Student: What surface of the target does this antibody Fv cover?

Tutor: A helix and the neighbouring strand of an HMA domain-containing protein from Bdellovibrionota. The structures and binding outcomes here are all predictions, with no measurements behind them.

Student: The target sequence is: MGVCGGKMKALDIEVTGMSCGGCVKKITDHFQSLAGVDQVQVELDQQKIKMNLEDNVSNMRIRNDLIELGFQVTKMTKV

The starting binder is: VH: DVQLQESGPGLVKPSQSLSLTCSVTGYVSQKKYMDSWIRQFPGNKLEWMGYINKMGNATFNPSLKSRFSITRDTSKNQFFLKLNSVTTEDTATYYCTRLDLDEESRMFWGQGTSVTVSS VL: DIQLTQTTSSLSASLGDRVTISCRASQDTDEGFNWYQQKPDGTVKLLIYYADKLESGVPSRFTASGSGRDYSLAISNLEQEDIATYFCQQLLDAPWTFGGGTKLEIK

A model of the two together, with the target as the first chain:
């Protein structure tokens, strides 16, 4: 395993406004390019996003980025 | 410097609709933001009413039971509150706010406008 | 919904004192947490955002700390201008919620 691993966290994010596969790609492309975000899973039917990310990445930044992309965040849960 | 200014009537009769305008000045056009209405009841309790993003998507406090809407006119840098079927329990000071989406939870507030619902 | 509790509704202190105002959330807010000063005329000023970041133009005698569910605001070297009501807010989850406020008086 890599020596540079930091503390990781997982987020379950409930959203509204995801209507199609374009939304899935938009979210996935954005967050997978973001430093410290390891894995992004978008569940279109359930209007949920799951992420694994470094603990030092701000949950507020994730929420704010989703809002800027045009989605409404109703709940964020650290798992 | 972001500046927010509320405007609208200070007195509304029960069962009518309350309409307020927030005018925003002093922002940079490239900033990412989200706008809200917050009210403060007599006795100091603060209640967030809802927010609207730059694209016009809105989220509401369920306590308002679909009486509340928030809309925007981006060309005028304004956003609006409409609260239907008001009662004396809607008497409050109403504030508009802007959240800077690039700075976590940094928020700018208007001065507040007092609204009384009275027959 | 996340409920915020400021158990102290009022404080009385002397000029030059240090006071601490506490706010407890019913669930983790993960530092999505602000502190405000409301002057008697109703104007609201952001003091602290994202749990511990000082807003521009706010004196460094205001500090804040906390994480998870427990947050506090400290005011050192109290001045007459600090007479106000202080509110906490969480803004991670909608609906955003506020504490009941703590009124500070200088005796």

How do they meet?

Tutor: Numbering runs sequentially along each chain. HC and LC mark the binder's heavy and light chains; unmarked residues are the target's. The HC loops cover Asn64, Ile67, Glu68 and Gln72, while the LC loops reach Asn59, Met60, Arg63, Lys75 and Met76. Each trial is compared with the parent sequence, the best design so far.

Student: The backbone of LC Leu91 hydrogen-bonds to Arg63. Is LC L91F expected to increase affinity?

Tutor: No; a large decrease is expected. No reliable bound structure emerges, so I can only infer that the ring fits poorly.

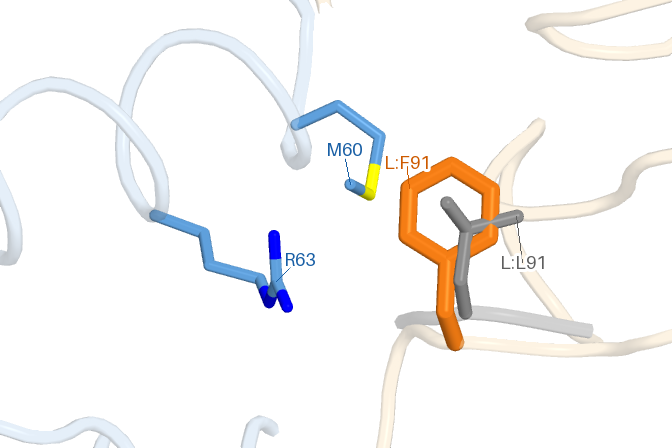
LC L91F near Met60 and Arg63, with the old side chain gray, the new one orange and target residues blue. In every panel, a dashed line is a polar contact in that particular model; the text follows the consensus of the predictions, so the two can differ.

Student: HC Asn53 hydrogen-bonds to the Ile67 backbone. Is HC N53T worth it?

Tutor: Not for binding; no change is expected. Threonine only grazes Ile67, suggesting that this bond is dispensable.

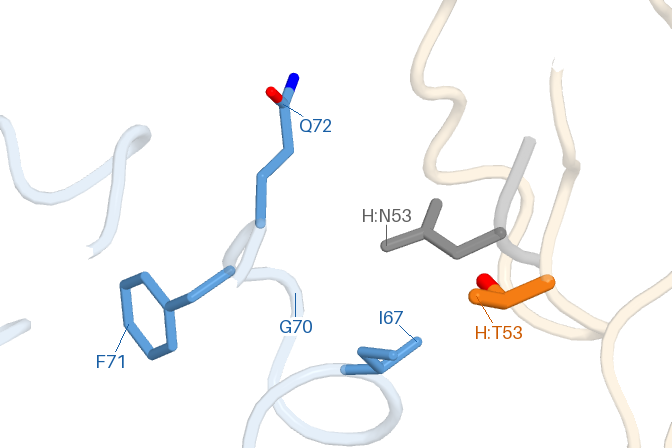
HC N53T with Ile67, Gly70, Phe71 and Gln72.

Student: HC Lys32 rests against Glu68. Say we engineer in HC K32R. Gain, loss, or no real change?

Tutor: No real change is predicted. Arginine keeps that contact and adds a salt bridge to Asp65, but repulsion from nearby Arg61 may cancel the benefit.

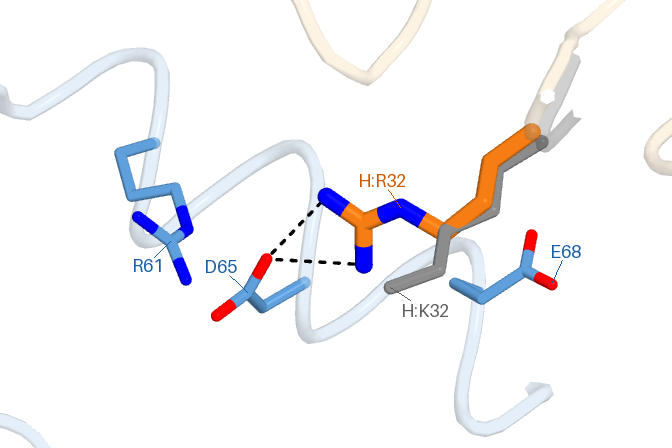
HC K32R with Arg61, Asp65 and Glu68.

Student: Consider HC L99R, where leucine brushes Arg63 and Asn64. Does it raise, lower, or preserve binding?

Tutor: It lowers predicted binding, and the complex becomes uncertain. A long, positive side chain may be unwelcome beside Arg63.

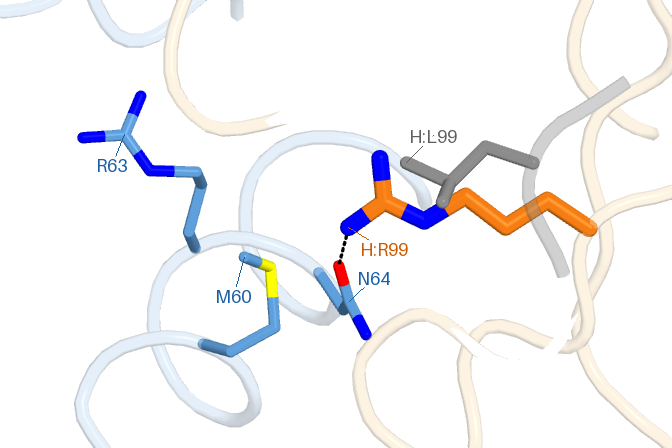
HC L99R with Met60, Arg63 and Asn64.

Student: Evaluate HC K32S with LC L91W. The old residues contact Glu68 and Arg63, respectively.

Tutor: The pair probably underperforms the parent sequence by a wide margin, with no dependable model of the complex. Another ring at LC position 91 is suspect, though the serine could contribute.

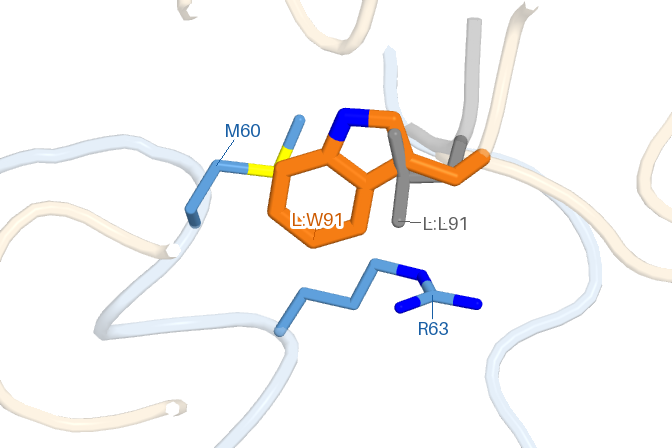
LC L91W with Met60 and Arg63.

Student: HC Lys32 touches Glu68, and HC Ala58 skims Gln72. Is HC K32R with HC A58T expected to increase affinity?

Tutor: No; no change is expected. Arginine again sits near both Asp65 and Arg61, while threonine hardly reaches Gln72. The starting design remains the parent sequence.

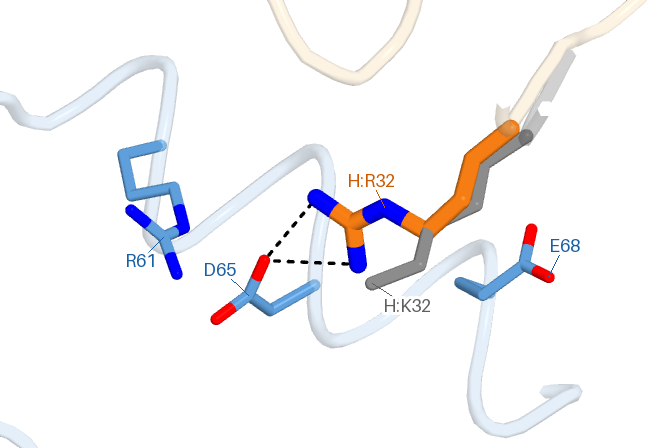
HC K32R beside Arg61, Asp65 and Glu68.

Student: I'm thinking about HC N57E with LC L91F, where the backbones bond to Gln72 and Arg63, respectively. Worth it?

Tutor: Probably not; binding is predicted to fall sharply, leaving no trustworthy pose. LC L91F alone does likewise, so the glutamate's effect is unknown.

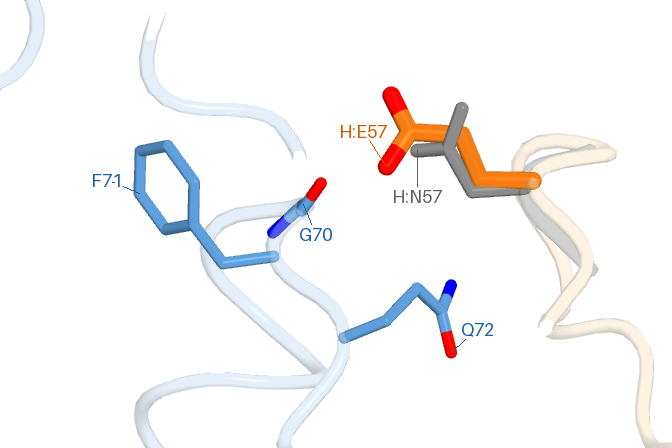
HC N57E with Gly70, Phe71 and Gln72.

Student: HC Leu101 lies against Asn64, Ile67 and Glu68, and its backbone bonds to Asn64. Say we make HC L101I. Gain, loss, or no real change?

Tutor: A predicted loss. Isoleucine keeps only the packing against Asn64, and LC Asp30 loses its packing against Asn59. Branching nearer the backbone probably follows this helix less well.

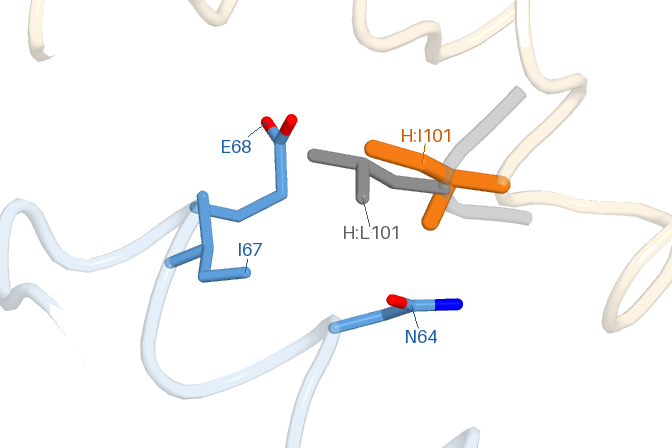
HC L101I with Asn64, Ile67 and Glu68.

Student: Consider HC T59A, where threonine hydrogen-bonds to Gln72. Does it raise, lower, or preserve binding?

Tutor: It raises predicted binding and enters the parent sequence. Alanine nestles against Gln72, and HC Asn53 gains a bond to the Glu68 backbone. LC Ala94 now meets Gln72 and bonds backbone to backbone with Val73. The smaller side chain may let the loops settle closer.

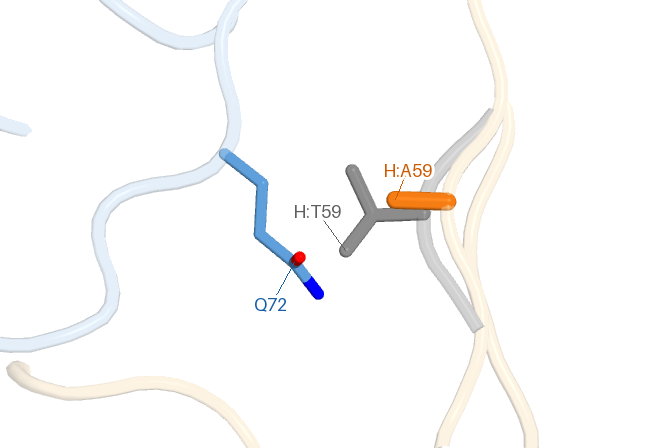
HC T59A near Gln72, with the old binder laid onto the new pose.

Student: Evaluate LC A94V, given that alanine's contacts with Gln72 and Val73.

Tutor: It probably underperforms the parent sequence. Valine only brushes Val73 and Thr74. Although HC Ala58 gains a backbone bond to Gln72, other HC contacts with Ile67, Glu68 and Gln72 disappear. The extra bulk plausibly pushes the strand away.

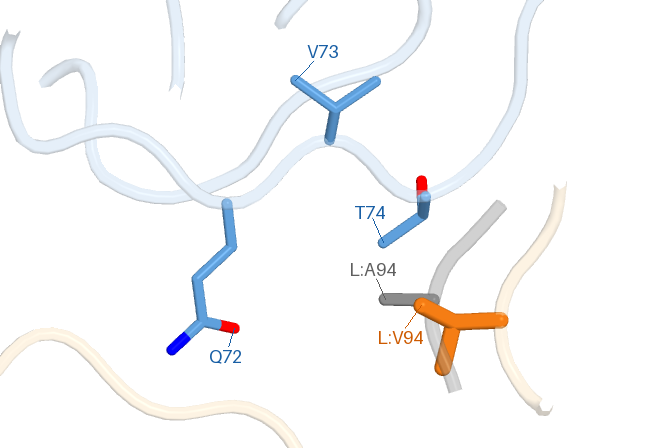
LC A94V with Gln72, Val73 and Thr74.

Student: HC Met55 scarcely reaches Glu68. Is HC M55H expected to increase affinity?

Tutor: Yes, an increase is expected, and the substitution is kept. Histidine hydrogen-bonds to Glu68, probably suiting the carboxylate because it offers a donor that methionine's side chain lacks.

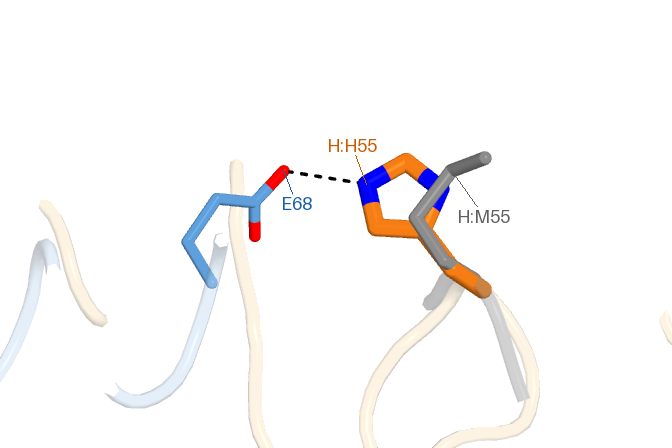
HC M55H with Glu68.

Student: HC Leu101 spans Asn64, Ile67 and Glu68, and LC Leu91 bonds to Arg63. Is HC L101M with LC L91I worth it?

Tutor: Probably not; binding is predicted to fall steeply. Methionine loses Ile67 and the backbone bond to Asn64, while isoleucine keeps the Arg63 bond and touches Met60. Bonds from HC Asn53 to Ile67 and HC Glu104 to Asn64 also vanish. Shape seems to matter beyond hydrophobicity, but neither substitution can be blamed alone.

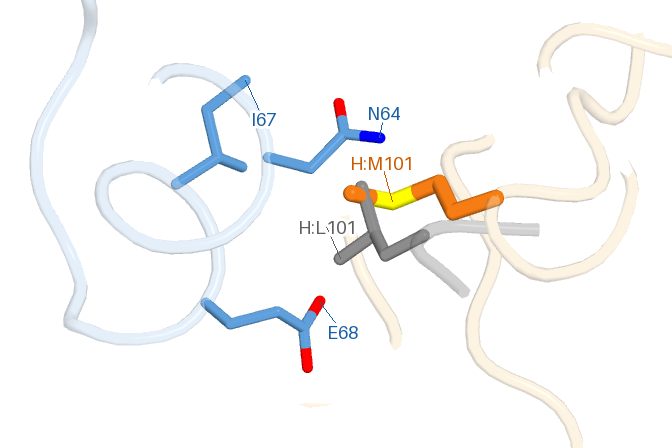
HC L101M with Asn64, Ile67 and Glu68.

Student: LC Asp93 lies along Thr74 and Lys75 and bonds to the Met76 backbone. Say we introduce LC D93V. Gain, loss, or no real change?

Tutor: A predicted gain, which is carried forward. Valine covers Val73, Thr74 and Lys75, although the bond goes and HC Leu101 slips off Glu68. A nonpolar side chain may be cheaper to bury against this strand than a charged one.

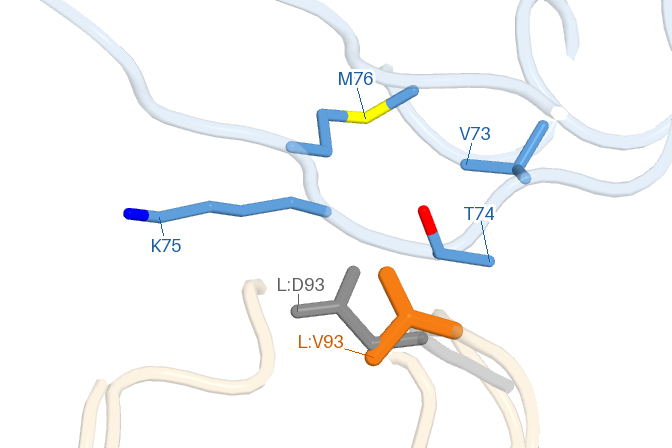
LC D93V with Val73, Thr74, Lys75 and Met76.

Student: Consider HC K32R with HC A59G, where lysine touches Glu68 and alanine touches Gln72. Does the pair raise, lower, or preserve binding?

Tutor: It raises computed binding, and both join the parent sequence. Arginine keeps Glu68 and bridges to Asp65, still near Arg61. Glycine hardly meets Gln72, but HC Tyr51 now leans on that residue and the HC Phe60 backbone bonds to it. Since arginine alone is neutral in an earlier parent sequence, the room glycine leaves may explain the gain, though the two could cooperate.

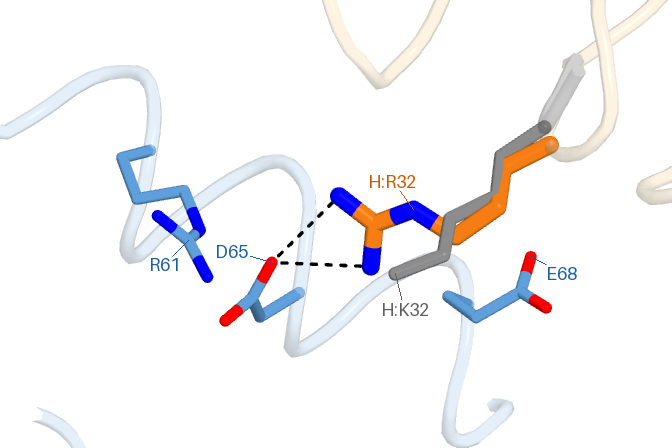
HC K32R near Arg61, Asp65 and Glu68.

Student: Evaluate LC L92F. The leucine touches Met76, and its backbone bonds to Arg63.

Tutor: It probably matches the parent sequence, so leucine stays. Phenylalanine keeps those contacts and spreads over Asn59, Met60 and Arg63, but HC Tyr51 loses Ile67, perhaps offsetting the added packing.

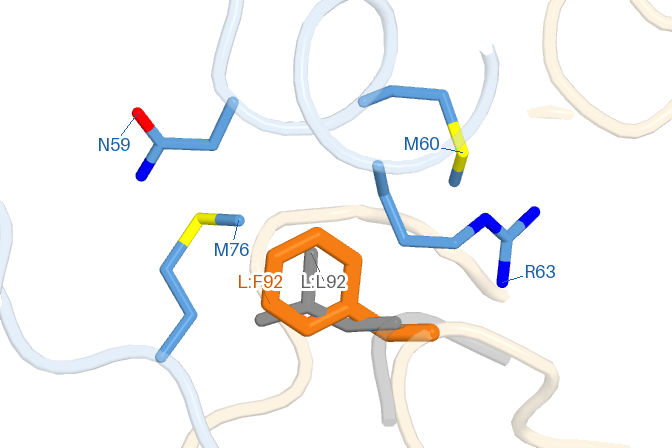
LC L92F with Asn59, Met60, Arg63 and Met76.

Student: HC Leu101 contacts Asn64, Ile67 and Glu68, and LC Tyr50 rests on Met60. Is HC L101R with LC Y50F expected to increase affinity?

Tutor: No; a decrease is expected. Phenylalanine retains Met60, but arginine finds no lasting contact, and HC Asn53 loses both bonds to the target backbone. That hints at the arginine, without isolating it.

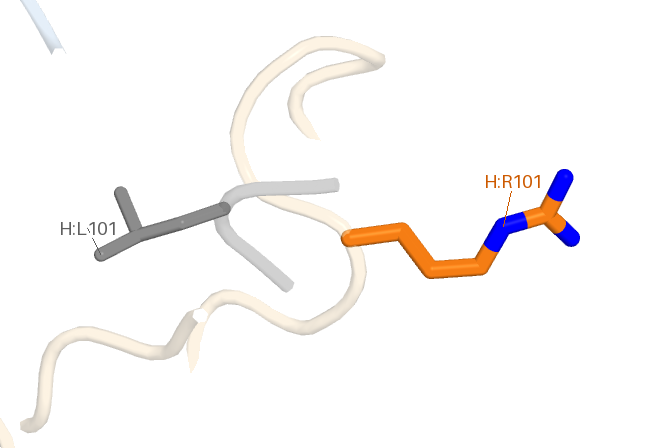
HC L101R, with the old binder laid onto the new pose.

Student: Which design is best overall?

Tutor: The one carrying HC K32R, HC M55H, HC T59G (by way of alanine) and LC D93V. It is predicted to bind far better than the start, with a confidently modelled interface.

Its sequence is: VH: DVQLQESGPGLVKPSQSLSLTCSVTGYVSQKRYMDSWIRQFPGNKLEWMGYINKHGNAGFNPSLKSRFSITRDTSKNQFFLKLNSVTTEDTATYYCTRLDLDEESRMFWGQGTSVTVSS VL: DIQLTQTTSSLSASLGDRVTISCRASQDTDEGFNWYQQKPDGTVKLLIYYADKLESGVPSRFTASGSGRDYSLAISNLEQEDIATYFCQQLLVAPWTFGGGTKLEIK

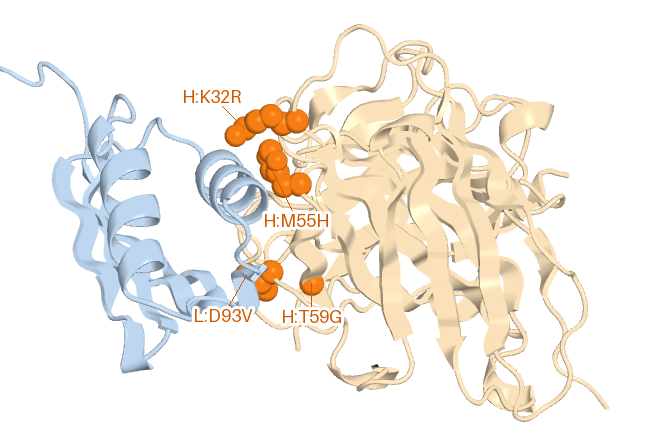
The whole final complex, with the target pale blue, the binder pale orange and side chains that differ from the start as orange spheres.

Student: So what does this target want from a binder?

Tutor: Along the helix, the predictions favor HC Leu101 against Asn64, Ile67 and Glu68, LC Leu91 beside Arg63, and a hydrogen-bond donor such as HC His55 for Glu68. Lysine or arginine serves at HC position 32. Along the strand, they favor a nonpolar LC Val93 and small residues at HC position 59 and LC position 94, apparently letting the binder's backbone reach Gln72 and Val73. They argue against rings at LC position 91, added bulk at LC position 94, arginine at HC position 99, and replacing HC Leu101, even with isoleucine.